Stepwise swaps in a nanobody against a bacterial DUF4258 domain-containing protein

The target is a DUF4258 domain-containing protein from Bacteria, possibly one domain of a longer chain: MRRWIVQDRHGNEIYLTEERWQHIQRRHDELEGRLDDLLDTLRHGLRTQEALEPQKYRYRRAYKDLQYGFNHIVVVVIFRYDETGAPNNFAITAWGAYIHSKE
The binder is a nanobody, with both chains numbered sequentially from the first residue shown; it started as: EVQLQASGGGLVQAGGSLRLSCAASGRTSRIQLMAWFRQAPGKEREFVTAIPWIGDSTSYTDSVKGRFTISRDNAKNTVYLEMNSLKPEDTAVYYCATVLDPYDDGGYYEPKGFYWGQGTQVTVSS

Co-folded model of the target and the binder:
């Protein structure tokens, strides 16, 4: 099965499977045709840890011309280890978001 | 859950005006953005306009720019769509929709996409 592998700003290897990409497009049609921007968000986006799920991180990055007035892409990654103890970090979903810049 | 009630549709002559309302109830503290979509017979549902719940960055599809205005009243959890210079091609069922902040969803990481209200019919006769 096809997958895409990128490295984030912290040196972590993250992959996206074709199955997850199809899920993202089906659930979040604002990201259709924006695979390169999704991958760019993982490479260069701001990473923050989820408050209630510490193995999950959100990557976010601003983009122009997203549908519906969205101005960011958010990608959620789970940081885990496989049975051998090697890193197993993967993108589980992504969506377009409106983030107000007042802060 | 958030529930959306759209109203204000009707029959109007070309060149006329209508004002649609969408009232939100339930867990409205999570509202990030409110939107209007429309669906003409035999066509896919299409985006019309959106307004963020905080801030001023409204968005419109090109075919309605200058004719439609979205506004909000946060105290009433309501958005409005003022439709002017209506054309027969504006005939559709208009749907109110919202995007909720998934962070407030009890730790669930994936948003459900748009939450949809019931539609209101707008018919523009020539």
């Amino acid at each position: 099965m096809r997958r895409w592998i990128v490295q984030d700003r912290h040196g972590n290897e993250i992959y996206l499977t074709e199955e997850r990409w199809q899920h993202i497009q089906r659930r979040h049609d604002e990201l259709e045709g924006r695979l390169d921007d999704l991958l760019d968000t993982l490479r260069h986006g701001l990473r923050t840890q989820e408050a209630l799920e510490p193995q999950k991180y959100r990557y976010r990055r601003a983009y122009k011309d997203l549908q519906y007035g969205f101005n960011h892409i958010v990608v959620v990654v789970i940081f885990r280890y496989d049975e051998t103890g090697a890193p197993n970090n993967f993108a589980i979903t992504a969506w377009g978001a409106y983030i107000h810049s007042k802060e | 859950e958030v529930q959306l009630q759209a109203s204000g549709g009707g029959l109007v002559q070309a060149g006329g005006s209508l004002r649609l309302s969408c009232a939100a109830s339930g867990r409205t503290s999570r509202i990030q953005l409110m939107a209007w979509f429309r669906q003409a017979p035999g066509k896919e549902r299409e985006f019309v306009t959106a307004i963020p719940w905080i801030g001023d960055s409204t968005s419109y599809t090109d075919s309605v720019k200058g004719r439609f205005t979205i506004s909000r009243d946060n105290a009433k959890n309501t958005v409005y769509l003022e439709m002017n210079s209506l054309k027969p091609e504006d005939t559709a069922v208009y749907y109110c929709a919202t995007v909720l902040d998934p962070y407030d969803d009890g730790g669930y990481y994936e948003p459900k996409g748009f939450y949809w209200g019931q539609g209101t019919q707008v018919t523009v006769s020539s």

Everything below is computed, the structures and the outcomes alike: a model's scoring of predicted complexes decided how each step was judged, and nothing was measured in an assay.

1. Y108G, a swap in CDR3 of the starting nanobody, and predicted binding to the target: upward. Y108 had made no steady contact with the target, and G108 did little more than graze target E50. The clearer change was in CDR1, where the binder's Q32 now hydrogen-bonded through its side chain to the backbone of target Y98 and also packed against that residue. Losing a bulky side chain may have let the binder's loops settle differently, but the contacts at 108 itself don't explain the gain. Y108G was carried forward into the parent.

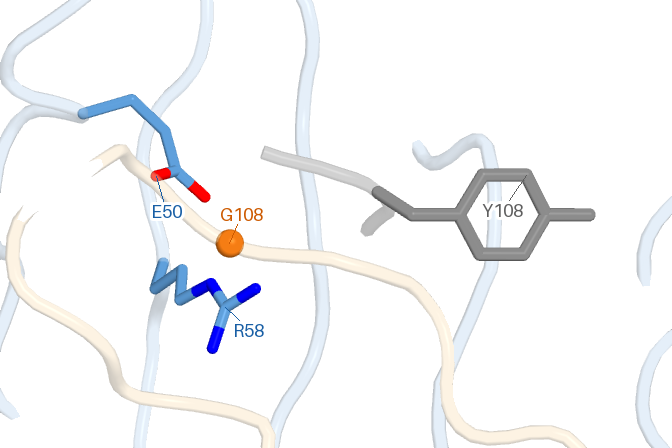
Close-up of Y108G with the old binder laid onto the new pose, showing target residues E50 and R58; the old side chain is gray, the new one orange and the target's residues blue. Here and below, any dashes link polar atoms that lie close in one sampled model; the text follows the consensus of the predictions, so the two can differ.

2. The next swap was I54N, in CDR2. What it produced, where the target is concerned, was weaker predicted binding. In the parent, I54 packed against target H100; N54 only brushed it. Asparagine is polar and a little smaller than isoleucine, so the likely cost was a greasy contact with the histidine that the new side chain didn't replace. The parent stayed as it was, with I54 in place.

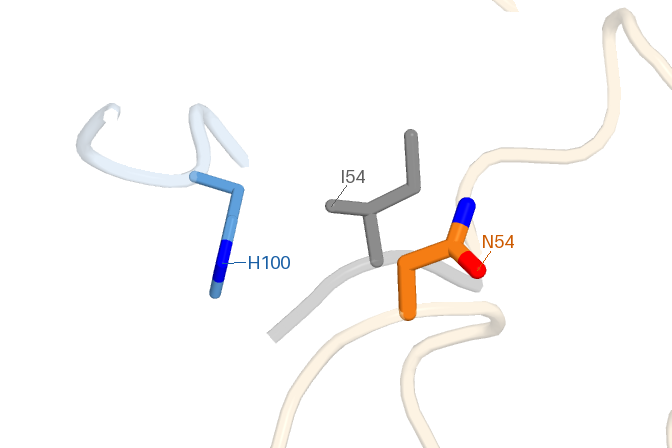
Close-up of I54N, with target residue H100 drawn.

3. F114M changed a CDR3 residue near the end of the loop. The variant's grip on the target was predicted to be far looser than before. F114 had packed its ring against target Y68. With methionine there, the model offered no placement of the side chain firm enough to read contacts from, so what replaced that packing is unknown. Methionine is also hydrophobic, so grease alone was apparently not enough; the loss of an aromatic ring facing a tyrosine may be part of the reason. F114 was kept.

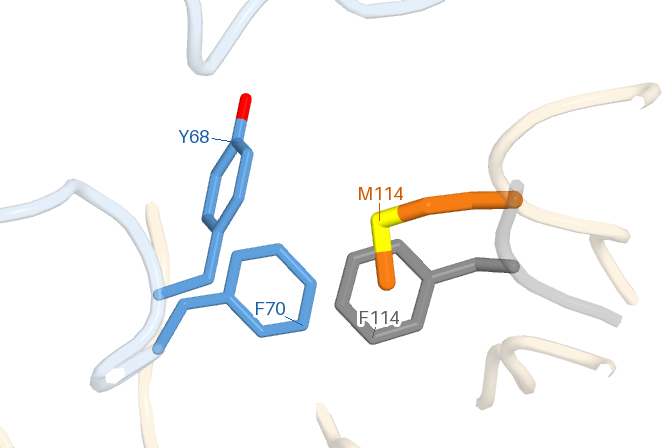
Close-up of F114M, with target residues Y68 and F70 drawn.

4. P52R went into CDR2. When it was introduced into the parent, predicted binding to the target was severely weakened. P52 had packed against target Y98, a compact hydrophobic side chain against an aromatic one. The arginine variant came back without a trustworthy pose, so there are no new contacts to compare. Arginine is much longer and carries a positive charge, and a spot filled by a small, rigid proline may simply not have accommodated it. The swap was dropped.

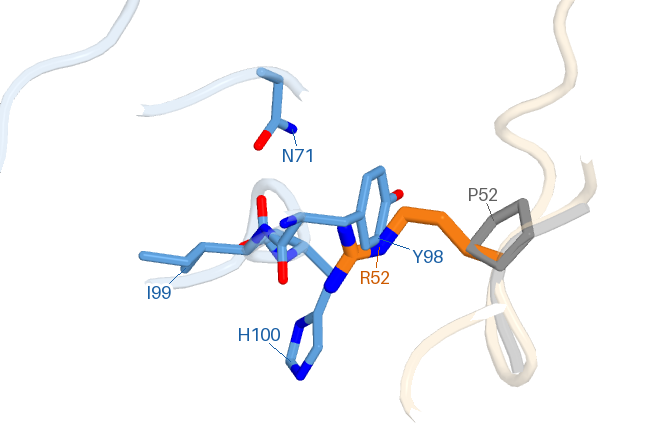
Close-up of P52R with the variant laid onto the earlier design's pose, showing target residues N71, Y98, I99 and H100.

5. Q32L was a CDR1 swap at the residue that had picked up contacts in step 1. Checked in silico, it looked like a major binder downgrade. Q32 had hydrogen-bonded to the backbone of target Y98 and packed on the same residue. For L32, the predicted arrangement was too uncertain to interpret. Leucine is not very different from glutamine in size, but its side chain can't hydrogen-bond, so the lost polarity is the natural suspect. The parent kept Q32.

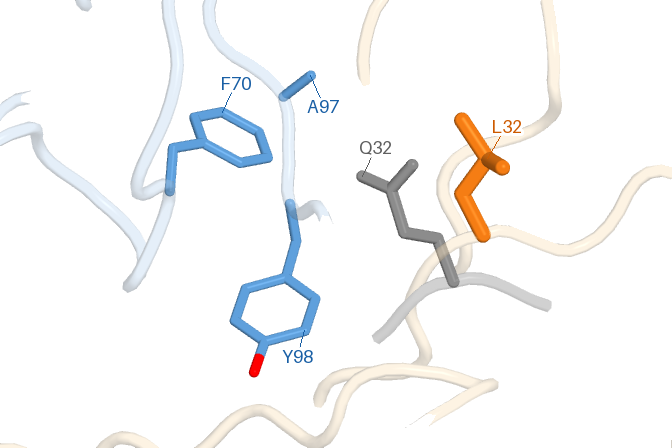
Close-up of Q32L, with target residues F70, A97 and Y98 drawn.

6. Q32N tried a different side chain at the same CDR1 position. With it in place, predicted binding rose. The listed contacts didn't change in kind: like Q32 before it, N32 hydrogen-bonded through its side chain to the backbone of target Y98 and packed against that residue. Asparagine has the same amide group on a shorter side chain, which may hold those contacts with less floppiness, but the contacts alone don't show why it did better. Q32N joined Y108G in the parent.

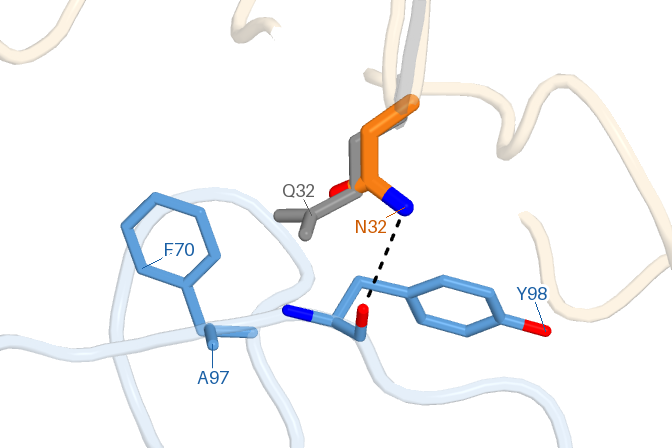
Close-up of Q32N, with target residues F70, A97 and Y98 drawn.

7. N32F put an aromatic residue at that CDR1 position. N32F and predicted binding to the target: sharply downward. The parent's N32 both hydrogen-bonded to the backbone of target Y98 and packed on it. F32 gave no pose the model would stand behind, so it can't be said whether the ring touched Y98 at all. Phenylalanine is much bulkier than asparagine and its side chain can't hydrogen-bond, and either difference could have hurt. N32 stayed.

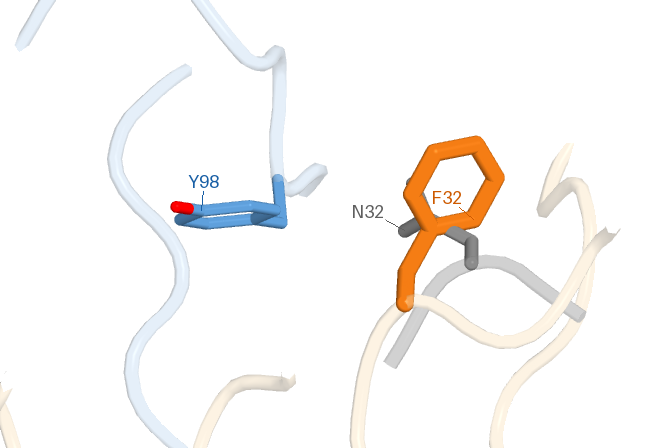
Close-up of N32F, with target residue Y98 drawn.

8. A50S was a small swap in CDR2, adding a hydroxyl group to a very short side chain. What it produced, where the target is concerned, was tighter predicted binding. A50 had made only marginal contact with target Y68. S50 formed a side-chain hydrogen bond to the backbone of that same tyrosine. Alanine's side chain has nothing to hydrogen-bond with, so the new bond is a reasonable explanation for the gain, and it came with hardly any added bulk. The parent now carried Y108G + Q32N + A50S.

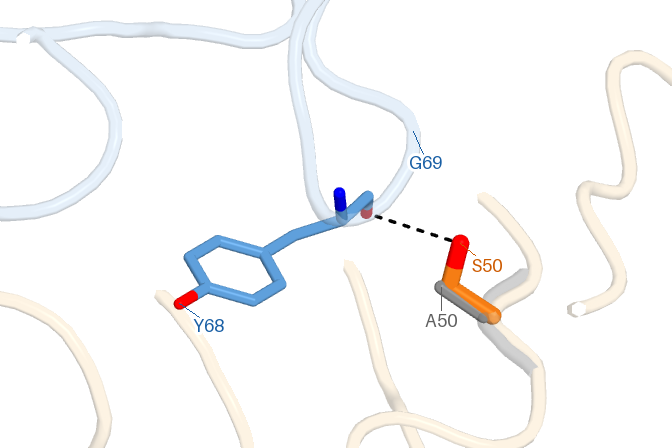
Close-up of A50S, with target residues Y68 and G69 drawn.

9. D104Y replaced an acidic CDR3 residue with a large aromatic one. The variant's grip on the target was predicted to be about the same as before. Neither D104 nor Y104 made a steady contact with the target. That fits the flat result: even a drastic change of charge and size has little direct effect when the side chain doesn't reach the other protein. The swap was not carried forward.

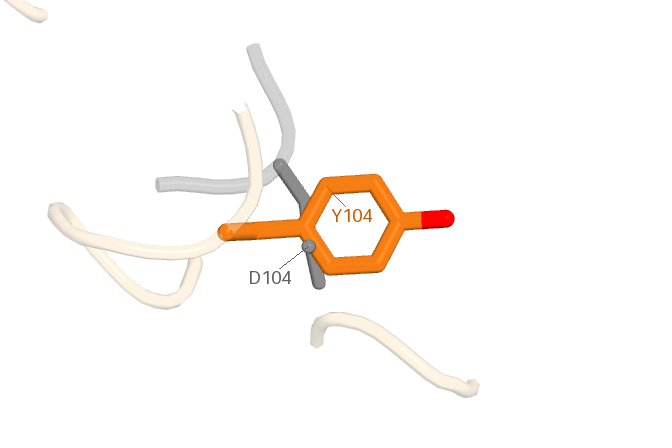
Close-up of D104Y, where no target residue is close enough to be drawn.

10. I54L returned to the CDR2 position from step 2, this time with another hydrophobic residue. When it was introduced into the parent, predicted binding was left essentially unchanged. I54 had packed on target H100, and L54 did so too, while its backbone also hydrogen-bonded to target Y98. Isoleucine and leucine are the same size and equally greasy, which probably explains why they were interchangeable here; the extra backbone bond brought no visible benefit. I54 was kept.

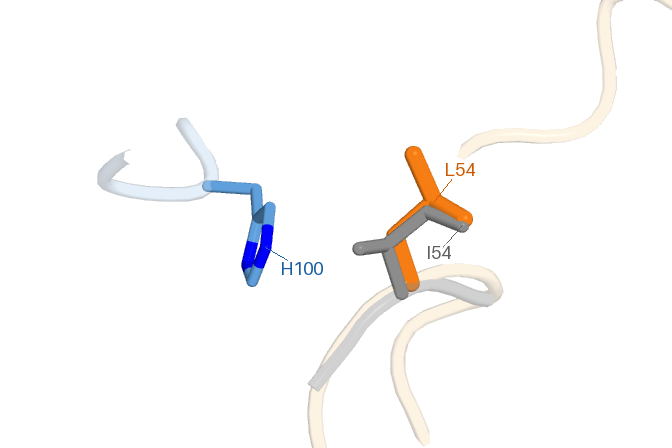
Close-up of I54L, with target residue H100 drawn.

11. N32Y brought a second aromatic residue to CDR1 position 32, this one with a hydroxyl group. Checked in silico, it looked like a severe binder downgrade. The parent's hydrogen bond from N32 to the backbone of target Y98, and its packing there, had no readable counterpart, because the model couldn't place Y32 with confidence. Tyrosine can hydrogen-bond, so a missing polar group is not the whole story at this position. Its bulk is the likelier problem, as it may have been for F32. N32 remained.

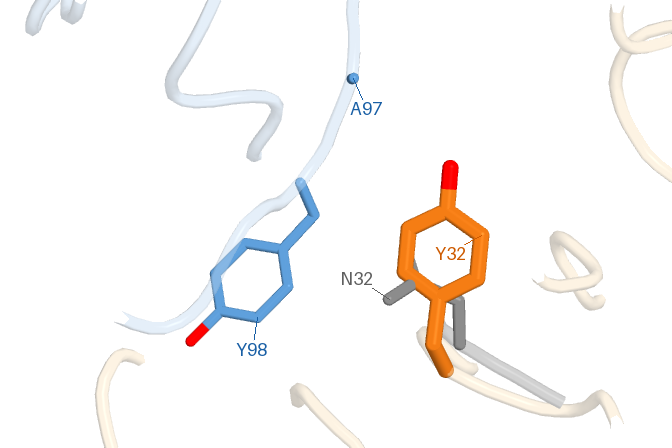
Close-up of N32Y, with target residues A97 and Y98 drawn.

12. S57Q lengthened a polar side chain in CDR2. With it in place, predicted binding stayed about level. In the parent, S57 had only a slight contact with target Y98, and Q57 packed against it properly. The longer side chain reached further, yet the extra contact didn't register as a gain. One possible reason is that a flexible glutamine gives up freedom when it is pinned down, which can offset what it earns. S57 stayed.

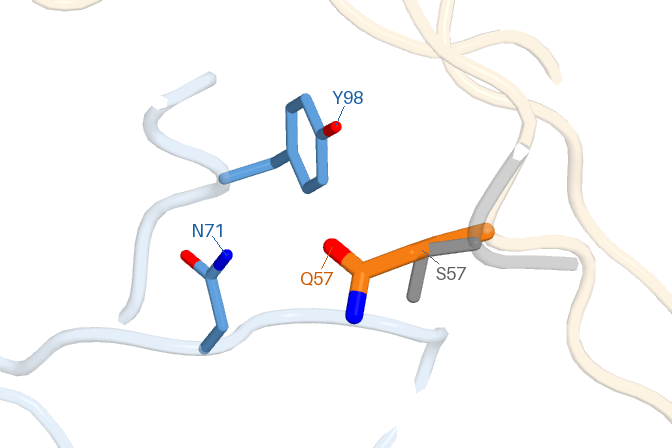
Close-up of S57Q, with target residues N71 and Y98 drawn.

13. F114Y revisited the CDR3 position from step 3, keeping the ring and adding a hydroxyl. F114Y and predicted binding to the target: steeply downward. F114 had packed on target Y68 and F70. Y114 kept both contacts and added a side-chain hydrogen bond to the backbone of Y68. Elsewhere, though, the binder's S50 lost its own hydrogen bond to the backbone of Y68, and Y103 no longer packed on target R58. A polar group added to a hydrophobic contact may have disturbed its surroundings, but those losses hardly seem enough to explain so large a drop. F114 was retained.

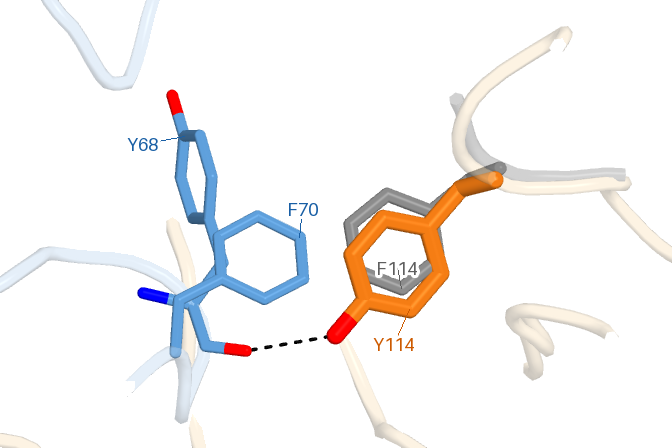
Close-up of F114Y, with target residues Y68 and F70 drawn.

14. P111G, also in CDR3, swapped a rigid residue for the most flexible one. What it produced, where the target is concerned, was weaker predicted binding. P111 had packed on target W95. G111 lost that packing, and its backbone hydrogen-bonded to target H28 instead. The neighboring E110 suffered too, losing its packing on target R27 and both its hydrogen bond to and packing on H28. Glycine has no side chain to set against a tryptophan, and its flexibility may have loosened E110 as well. The parent kept P111.

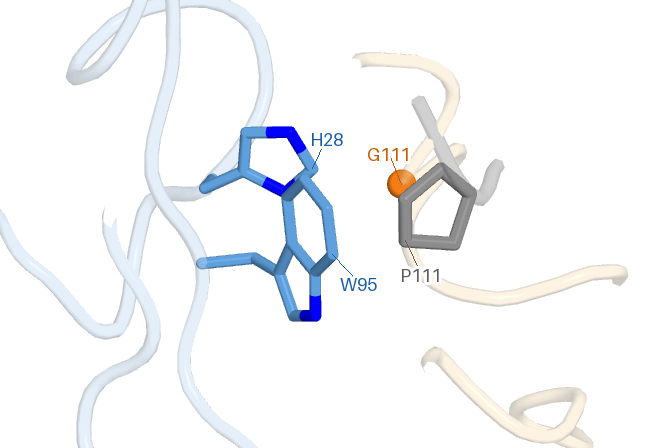
Close-up of P111G, with target residues H28 and W95 drawn.

15. N32Q put glutamine back at CDR1 position 32, now in a parent that also carried A50S. The variant's grip on the target was predicted to be roughly the same as before. N32 had hydrogen-bonded to the backbone of target Y98 and packed on it; Q32 did both and also packed on target A97. The two side chains share an amide group, which probably explains the near tie. It also suggests that the advantage of asparagine seen in step 6 was modest or depended on the rest of the design. N32 was kept.

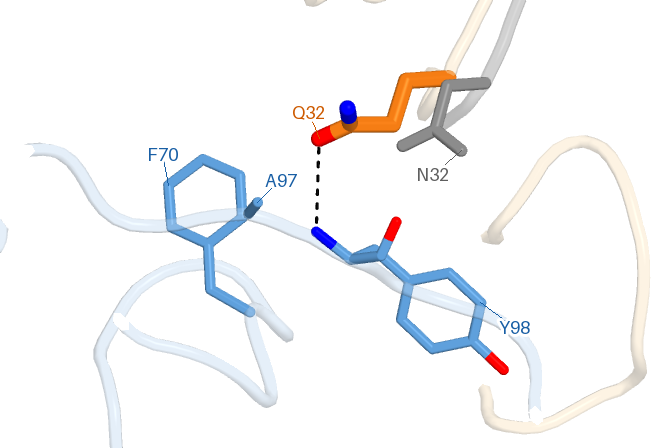
Close-up of N32Q, with target residues F70, A97 and Y98 drawn.

16. P102D placed an acidic residue in CDR3. When it was introduced into the parent, predicted binding was left essentially unchanged. P102 had touched target R58 and W95 only lightly. D102 looked much busier: a salt bridge and a backbone hydrogen bond to R58, plus a hydrogen bond to W95 and packing against it. In exchange, the binder's Y103 stopped packing on R58. Opposite charges explain the new salt bridge, but the lost tyrosine contact may have canceled much of its value. P102 stayed.

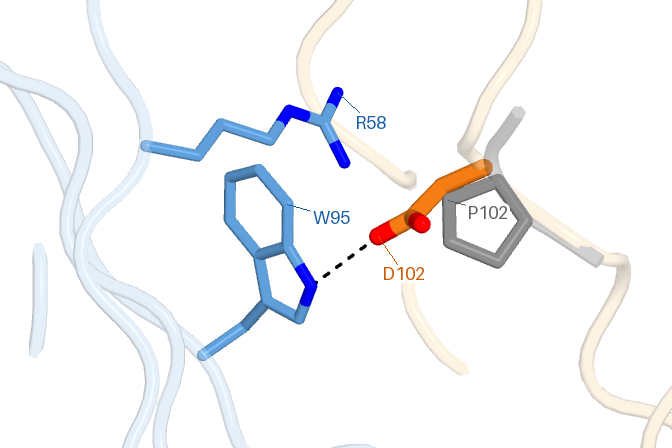
Close-up of P102D, with target residues R58 and W95 drawn.

17. N32S tried a small polar residue at CDR1 position 32. Checked in silico, it looked like a binder downgrade. S32 still hydrogen-bonded through its side chain to the backbone of target Y98, as N32 had, but the packing on Y98 was gone. Serine is smaller than asparagine, so it probably kept the polar half of the interaction and was too short for the rest. N32 held its place.

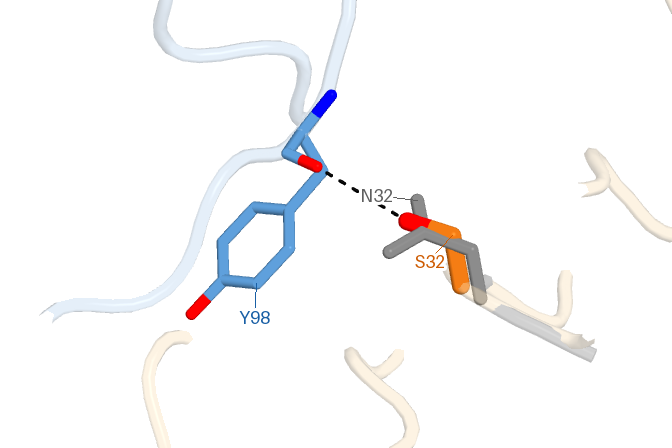
Close-up of N32S, with target residue Y98 drawn.

The best design overall was therefore the parent from step 8, Y108G + Q32N + A50S, predicted to bind far better than the starting nanobody, with a modelled interface of moderate confidence: EVQLQASGGGLVQAGGSLRLSCAASGRTSRINLMAWFRQAPGKEREFVTSIPWIGDSTSYTDSVKGRFTISRDNAKNTVYLEMNSLKPEDTAVYYCATVLDPYDDGGGYEPKGFYWGQGTQVTVSS

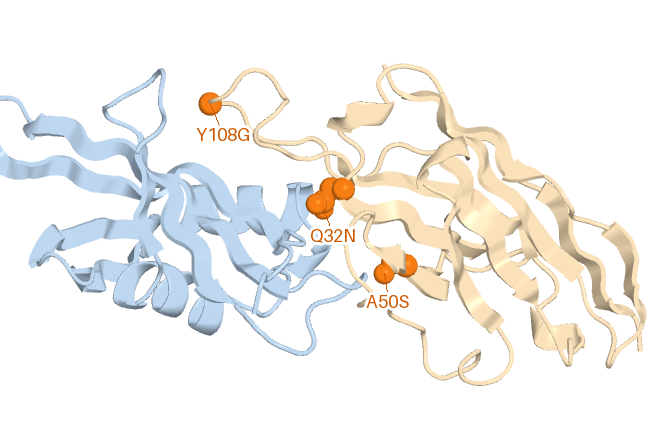
The whole final complex, with the target in pale blue, the binder in pale orange and the side chains that differ from the start shown as orange spheres.

What does this target want from a binder? The predictions favor a mostly hydrophobic and aromatic surface with a few well-placed polar groups. At CDR1 position 32, they favor an amide side chain, asparagine or glutamine, that can both hydrogen-bond to the backbone of target Y98 and pack on it. Serine managed only the bond and did worse, while leucine, phenylalanine and tyrosine did far worse. At CDR2 position 50, a small side chain with a hydroxyl suits the backbone of target Y68. At 54, a greasy isoleucine or leucine against H100 is favored over asparagine. At 52, proline against Y98 is favored over a long, charged arginine.

In CDR3, F114 looks the most demanding: it packs on target Y68 and F70, and neither methionine nor tyrosine was an acceptable stand-in. P111 is worth keeping for its packing on W95 and perhaps for steadying E110. E110 itself was never swapped, but its salt bridge with target R27 and its hydrogen bonds to H23, H28 and T93 argue for leaving an acid there. F37, F47, L33 and V99 also pack on the Y68, F70 and Y98 region; they too were untested, so their importance is inferred from contacts alone. Glycine at 108 was favored over tyrosine, for reasons the contacts leave open.

Positions 57, 102 and 104 tolerated the one swap tried at each, so they look like poor places to expect easy gains. The general caution is that more contacts did not reliably mean better predicted binding: S57Q and P102D added some and gained nothing, and F114Y added a hydrogen bond and fell a long way. The predictions favor protecting the hydrophobic core of the interface first, then adding small polar groups where the target's backbone can meet them.